Q: The target is a polymerase nucleotidyl transferase domain-containing protein from Gordonia rhizosphera.

Target sequence: MTRTNFCPATTIDGVDEAQMTVTADTTRLRGALATHADEVAEALSAAGVVHAHLFGSVARGDASADSDIDIYVVFSDTTPGRILMTTGGLTERLRRITNVRVDVVDETLGDPRVLETARKDLIPLESILT

Starting nanobody sequence: QVQLQESGGGLVQPGGSLRLSCAASGDISGALAMGWYRQSPGKQRELVATIFRSGSTLHVYSVKGRFTISRENAKNAWYLQMNSLKPEDTGVYYCHAAFGFRPSSWGQGTQVTVSS

Co-folded model of the target and the binder:
């Protein structure tokens, strides 16, 4: 009976059955971050980010082909003018690194409505970047 | 590397209080922020509060007015005073030190349970 290996084989490539509620687009978008983990981490560090989370559809697992990667950040320097410039620069750098649409929302100047939604779905970005 | 150890978790009734402590072993003088995360049952780990090197603090909306982060640099320690606790505050609380984005230092976690 050399084919007993299929017994636990309802599982899939590195994702257990309980987590298969995520869409293929979610896997693709999380993969864009994970494939470039060192460059993403360096971009966040260079921007002075001390906390970062995914939120939105990629964090929930229900992303579609049109979805952006949504990232919530907290910067160590809370000066408003610096936050505006740094957020824009970080967003553009992450888009170049991952080659997908990325939106960055900061805790200090972010739209309160976006932040309230984001707080419901947060996943620490470190957990994606290994 | 810096190691972090949480203490002060436990079982408490709604409306009660707890004080969490994080003690760091090793040099945290370069840390940009020290903070607390929590992971509630069935949810992902989320930021709760952080204190910056400057002394400024940030508390997420769900805990503002109830939780207070503080630090004691002489002891390499920071604290989370949790008042008016609610069942939805139940979870594992992790302390965190950020030296930049990567790599951060994490504690092992302490359980907080708010239940009648």
């Amino acid at each position: 009976m050399t084919r007993t290996n299929f017994c636990p084989a309802t599982t899939i490539d590195g994702v257990d059955e309980a987590q298969m509620t995520v869409t293929a687009d979610t896997t693709r978008l999380r993969g864009a971050l994970a494939t470039h983990a060192d460059e993403v981490a360096e971009a966040l560090s260079a921007a002075g980010v001390v906390h970062a989370h995914l939120f939105g559809s990629v964090a929930r697992g229900d992303a579609s082909a049109d979805s952006d990667i949504d990232i919530y950040v907290v910067f160590s320097d809370t000066t408003p003018g610096r936050i505006l410039m740094t957020t824009g620069g970080l967003t553009e750098r992450l888009r170049r690194i991952t080659n997908v649409r990325v939106d960055v929302v900061d805790e200090t100047l972010g739209d309160p409505r976006v932040l309230e939604t984001a707080r419901k779905d947060l996943i620490p970005l470190e957990s994606i970047l290994t | 590397q810096v190691q972090l150890q949480e203490s002060g978790g436990g079982l408490v009734q709604p409306g009660g209080s707890l004080r969490l402590s994080c003690a760091a072993s090793g040099d945290i003088s370069g840390a940009l922020a020290m903070g607390w995360y929590r992971q509630s049952p069935g949810k992902q780990r989320e930021l709760v509060a952080t204190i910056f090197r400057s002394g400024s603090t940030l508390h997420v909306y769900s805990v503002k007015g109830r939780f207070t982060i503080s630090r004691e640099n002489a002891k390499n320690a920071w604290y989370l005073q949790m008042n008016s606790l609610k069942p939805e505050d139940t979870g594992v609380y992790y302390c965190h030190a950020a030296f930049g984005f990567r790599p951060s230092s994490w504690g092992q976690g302490t359980q907080v349970t708010v239940s009648s």

All structures and binding effects here are predicted by computation, not measured in a laboratory.

With residues numbered sequentially along each chain, what do the binder changes F52G, R53K and L58I do in the first trial?

A: Predicted affinity is lower, so the starting design remains the incumbent. Neither it nor this CDR2 variant can be placed reliably on the target, leaving no contacts to explain the difference.

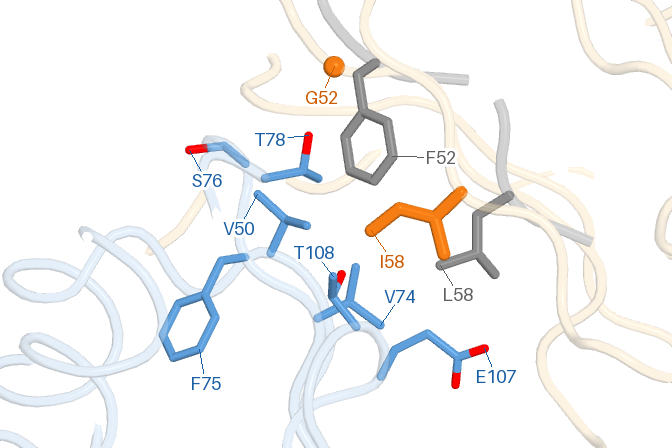
F52G and L58I near target Val74, Ser76 and Glu107, with old side chains gray, new ones orange and target residues blue. Each close-up shows one of several predicted models, with close polar atoms joined by dashes; the text counts only contacts that most of the models share.

Q: What about L32K with R53K?

A: This design is predicted to bind better and becomes the incumbent. It has a defined binding position, with Lys32 in CDR1 resting against target Ser76. Binder Lys53 makes no lasting contact, but the trial cannot separate the two changes.

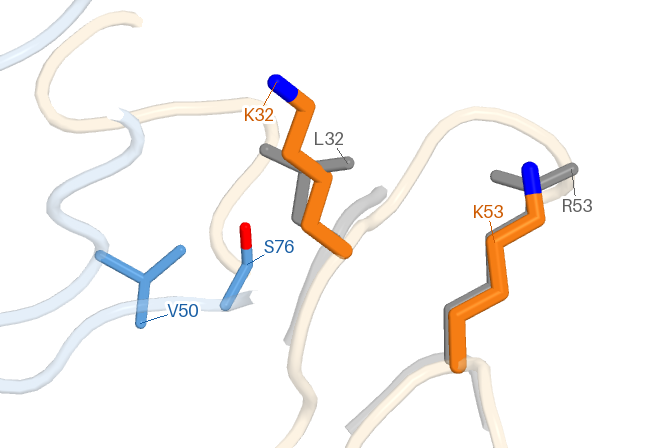
L32K and R53K with target Val50 and Ser76.

Q: How do S56R, L58I and S104Q fare?

A: They are expected to enhance affinity, and all are kept. In CDR2, Ser56 only grazes target Thr78, whereas the longer, positive Arg56 forms a salt bridge with target Asp77 and a hydrogen bond to Thr108. Binder Ile58 lies against target Glu107, as leucine does. In CDR3, Gln104 trades serine's faint contact with target Glu126 for a hydrogen bond to the Val50 backbone. These bonds plausibly outweigh binder Phe52 losing its contact with target Val74.

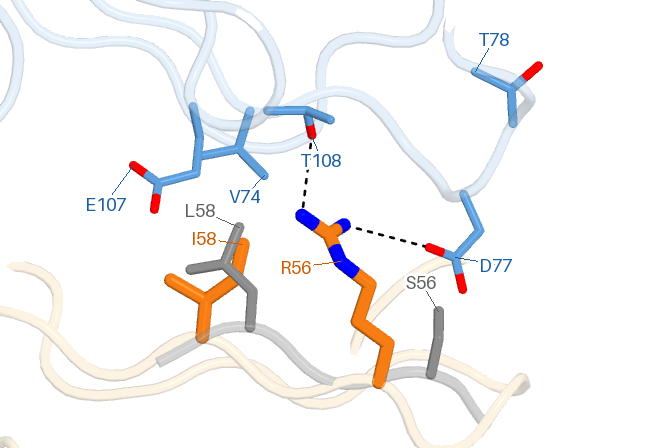
L58I and S56R with target Asp77, Glu107 and Thr108.

Q: What happens with F101A and R102N?

A: The variant is predicted to bind far more weakly. In the incumbent's CDR3, Phe101 nestles among target Ala41, Leu44, Ser45, Ala52, Glu126 and Leu129, while binder Arg102 forms a salt bridge with target Glu126. Removing both ring and charge probably costs an anchor, and the variant has no dependable placement.

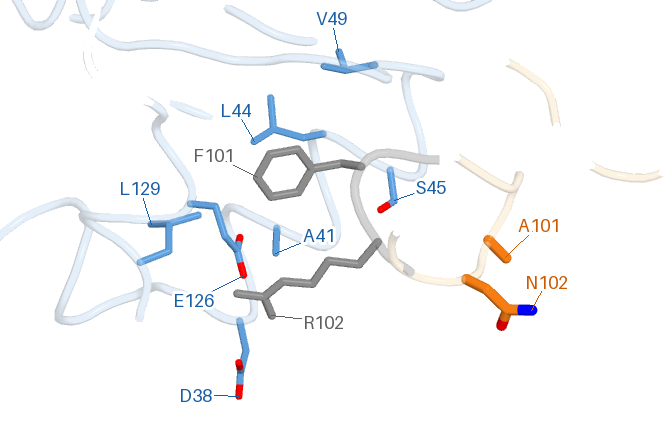
F101A and R102N overlaid on the earlier design's pose, with target Leu44, Glu126 and Leu129.

Q: And I28V with I58L?

A: Predicted affinity is higher, making this the incumbent. The restored binder Leu58 reaches target Val74 as well as Glu107, so leucine's branching may fit this surface better. Position 28 in CDR1 has no persistent target contact either way, though an indirect effect remains possible.

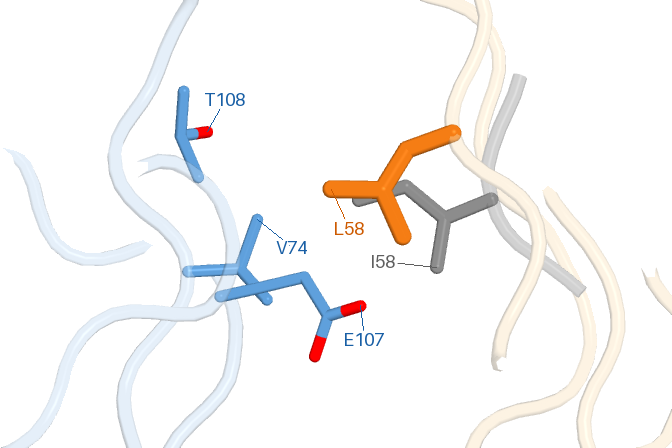
I58L with target Val74, Glu107 and Thr108.

Q: What do L58I and F101L do?

A: They are expected to reduce affinity sharply, and the binding position becomes uncertain. Leucine is hydrophobic but may fill the pocket around target Leu44 and Leu129 less fully than binder Phe101. Binder Ile58 may also give up target Val74.

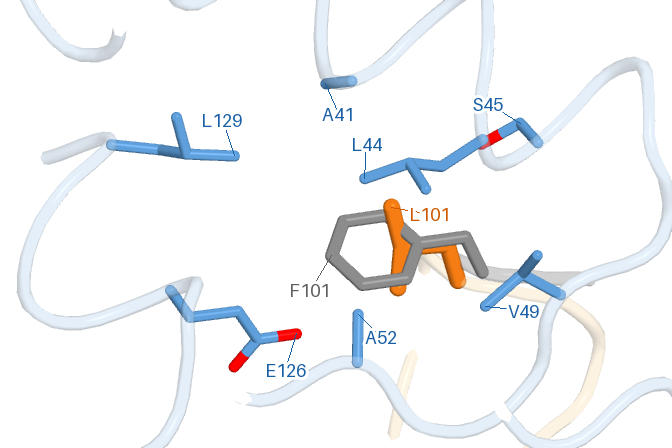
F101L with target Leu44, Ala52 and Leu129.

Q: How about F52G with A98F?

A: This pair is predicted to bind much more tightly and is carried forward. Binder Phe52 presses against target Val74, Ser76 and Asp77, while Gly52 only brushes the latter two. In CDR3, Phe98 offers target Val50 a larger hydrophobic surface than alanine does.

The binder also shifts. Its Leu47 gains target Val74, its Lys53 gains a backbone hydrogen bond to target Asp77, and its Gln44 moves from target Ile123 to Leu122. Binder Lys32 and Tyr37 let go of target Ser76 and His53, respectively. Removing one ring and adding another may allow better seating, but neither change is isolated.

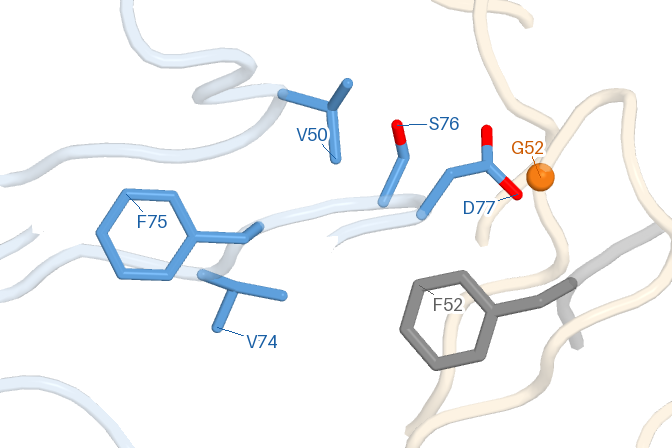
F52G with target Val74, Ser76 and Asp77.

Q: What comes of R56L, L58F and F98L?

A: Predicted affinity is far lower, so the incumbent stays. No reliable complex emerges. Binder Leu56 lacks the positive charge beside target Asp77, Phe58 may crowd target Val74 and Glu107, and Leu98 may cover target Val50 less well.

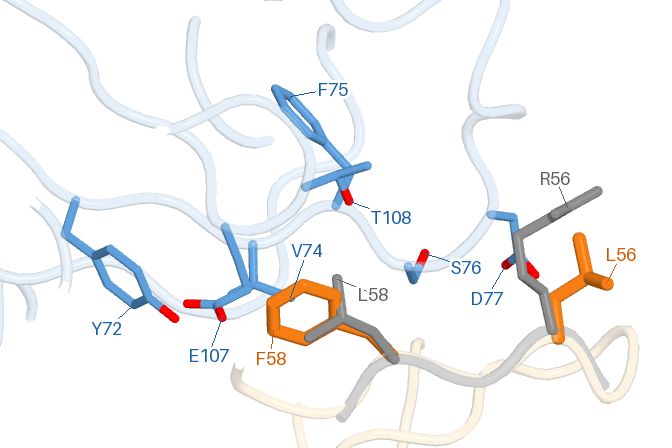
R56L and L58F overlaid on the earlier design's pose, with target Val74, Asp77 and Glu107.

Q: And A33F with P103L?

A: The design is predicted to bind much worse. In CDR1, Phe33 keeps alanine's contact with target Val50 and adds Ser76, but Leu103 in CDR3 loses proline's contact with target Thr130. Binder Arg102 gains a salt bridge to target Asp38 and a hydrogen bond to the Leu129 backbone, while binder Arg56 and Gln104 lose packing against target Thr79 and Glu126, respectively. The contacts alone do not explain so large a drop; proline's rigidity may help shape the loop.

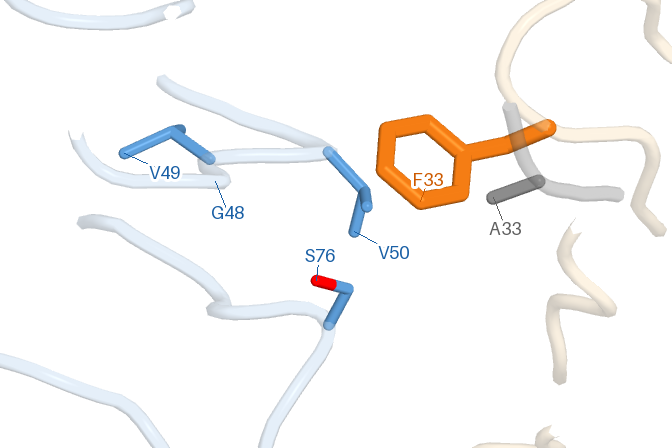
A33F with target Val50 and Ser76.

Q: What is the effect of S54D and F101Y?

A: They are expected to reduce affinity greatly. In CDR2, Ser54 hydrogen-bonds to target Asp77, whereas Asp54 holds no stable contact, suggesting repulsion between like charges. Binder Lys53 and Arg56 also lose their hold on that aspartate, and binder Ala33 leaves target Val50. Binder Tyr101 stays in the pocket and bonds to the backbones of target Val49 and Glu126, but loses Leu129.

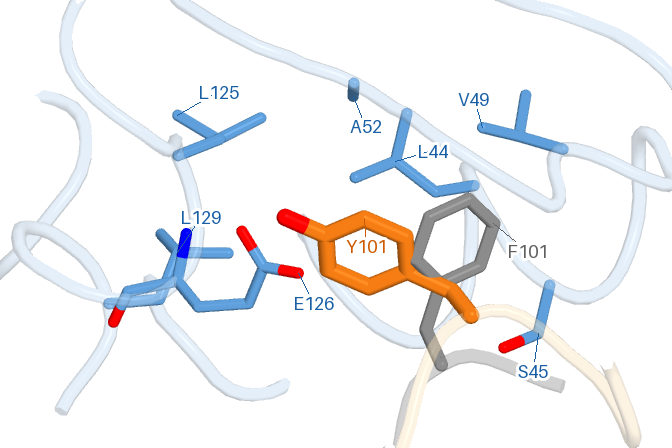
F101Y with target Val49, Glu126 and Leu129, the old binder overlaid on the new pose.

Q: How do G52F, K53L and R56N turn out?

A: Binding is predicted to be far weaker, with no settled orientation. All three positions lie beside target Asp77 in the incumbent. Restoring the ring at binder position 52 may obstruct the shifted fit, while the other changes remove positive charges near that acidic residue.

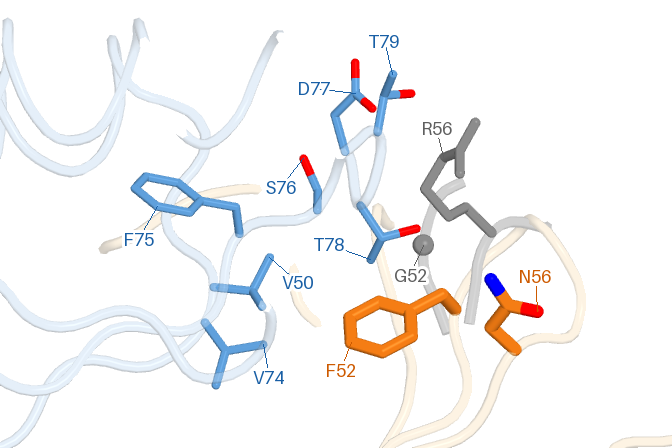
G52F and R56N with target Ser76, Asp77 and Thr79.

Q: What about L58Y and F101H?

A: Predicted affinity is much lower, and the variant cannot be positioned with confidence. The more polar histidine probably suits target Leu44, Val49 and Leu129 poorly, and tyrosine may be too bulky where binder Leu58 meets target Val74.

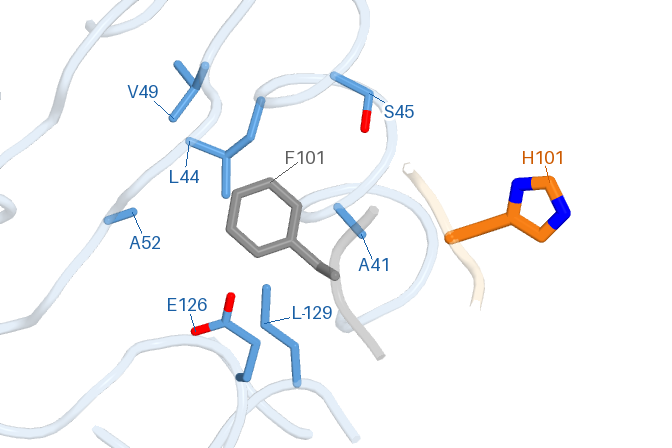
F101H overlaid on the earlier design's pose, with target Leu44, Val49 and Leu129.

Q: What follows from R56N, F98A and F101L?

A: This combination is predicted to bind far worse. It shrinks the side chains facing target Asp77, Val50 and the Leu44 pocket, possibly loosening all three patches, though its own contacts are unresolved.

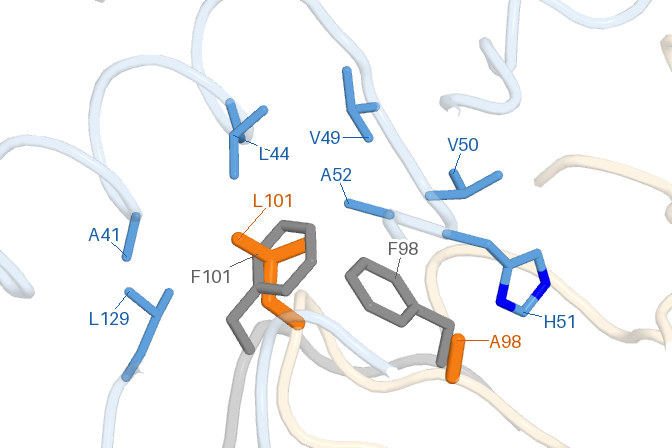
F101L and F98A with target Leu44, Val50 and Leu129.

Q: And F101V with R102G?

A: These changes are expected to reduce affinity substantially, and no clear binding position remains. In this incumbent, Arg102 only skims target Glu126 and Thr130, so valine underfilling the pocket is a plausible cause. Glycine could also make CDR3 too flexible.

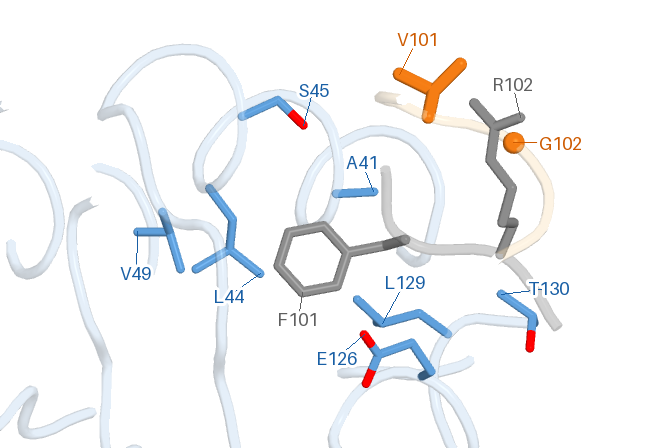
F101V and R102G overlaid on the earlier design's pose, with target Leu44, Glu126 and Thr130.

Q: How does T50I with S54D compare?

A: It is predicted to bind much more weakly. Ile50 in CDR2 sits more firmly against target Val74 than threonine does, and binder Phe101 gains target Leu125. However, binder Asp54 again disengages, Lys53 and Arg56 lose their contacts with target Asp77, and binder Ala33 loses target Val50. The same losses in both S54D trials point toward charge repulsion.

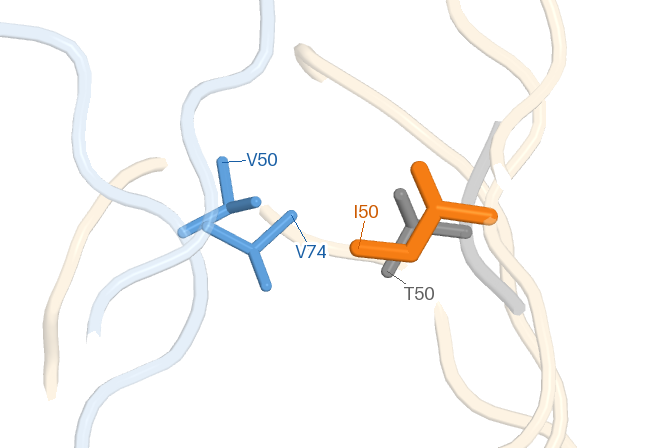
T50I with target Val50 and Val74.

Q: What do R56H and F98T give?

A: Predicted affinity is far lower, with no trustworthy placement. Histidine lacks arginine's reach toward target Asp77 and Thr79, and small, polar threonine probably covers target Val50 less well than phenylalanine.

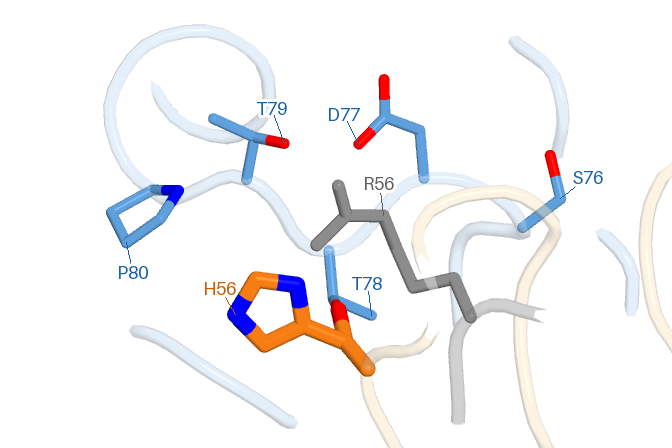
R56H with target Asp77, Thr78 and Thr79.

Q: What about R56Q, F98L and Q104H?

A: The variant is predicted to bind much worse, and its position is uncertain. It gives up the charge near target Asp77 and the ring on Val50. Histidine may also fail to reproduce the hydrogen bond that binder Gln104 now makes to target Glu126.

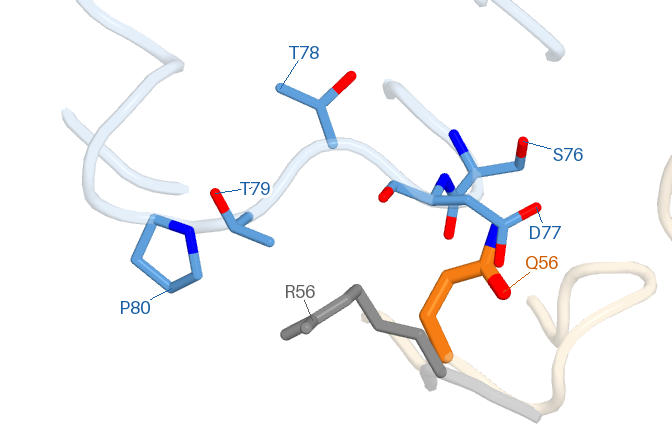
R56Q overlaid on the earlier design's pose, with target Asp77 and Thr79.

Q: And K53R with R56H?

A: The pair is expected to reduce affinity markedly. Binder Arg53 preserves the backbone hydrogen bond to target Asp77, but binder His56 only grazes target Asp77 and Thr78, losing arginine's packing. Farther away, binder Phe101 and Gln104 lose packing against target Leu129 and Glu126, respectively. The shorter, mostly neutral histidine seems the likelier cause.

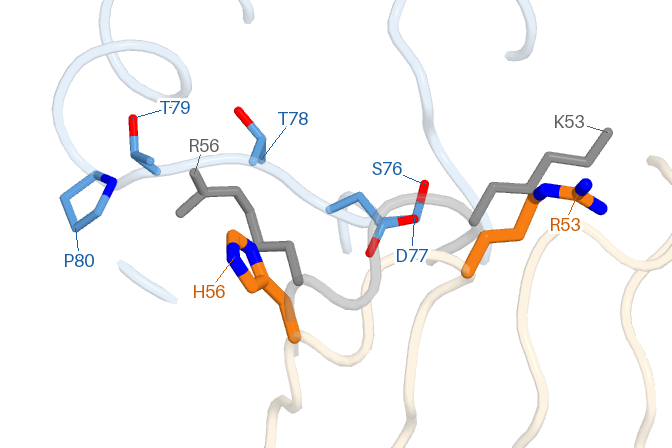
R56H and K53R with target Asp77, Thr78 and Thr79.

Q: Which design is best overall?

A: The incumbent from the F52G and A98F trial, which is predicted to bind far better than the start. It carries I28V, L32K, F52G, R53K, S56R, A98F and S104Q.

Final sequence: QVQLQESGGGLVQPGGSLRLSCAASGDVSGAKAMGWYRQSPGKQRELVATIGKSGRTLHVYSVKGRFTISRENAKNAWYLQMNSLKPEDTGVYYCHAFFGFRPQSWGQGTQVTVSS

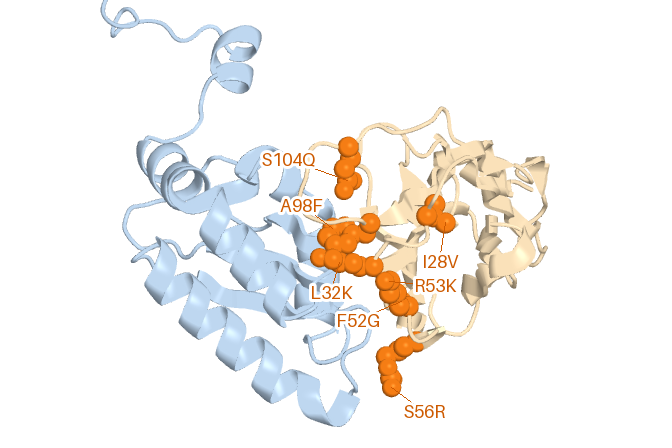
The final complex, with the target pale blue, the binder pale orange and side chains that differ from the start as orange spheres.

Q: What does this target want from a binder?

A: The predictions favor two phenylalanines in CDR3: Phe101 in the pocket of target Leu44, Val49, Ala52, Glu126 and Leu129, and Phe98 over target Val50. Alongside them, binder Pro103 meets target Thr130, and binder Gln104 hydrogen-bonds to target Glu126.

In CDR2, they favor a small Gly52 and a polar grip on target Asp77, supplied by a backbone bond from binder Lys53, a neutral Ser54 and a long, positive Arg56. Binder Leu58 covers target Val74 and Glu107. The framework contributes too, with Tyr37 and Leu47 at target His51, Gln44 at target Leu122, and Val60 and Tyr61 at target Glu107.

The predictions disfavor negative charge at binder position 54, shorter side chains at 56, smaller ones at 98 and every replacement tried for Phe101. Because the changes always come in groups, these preferences for individual positions remain inferences.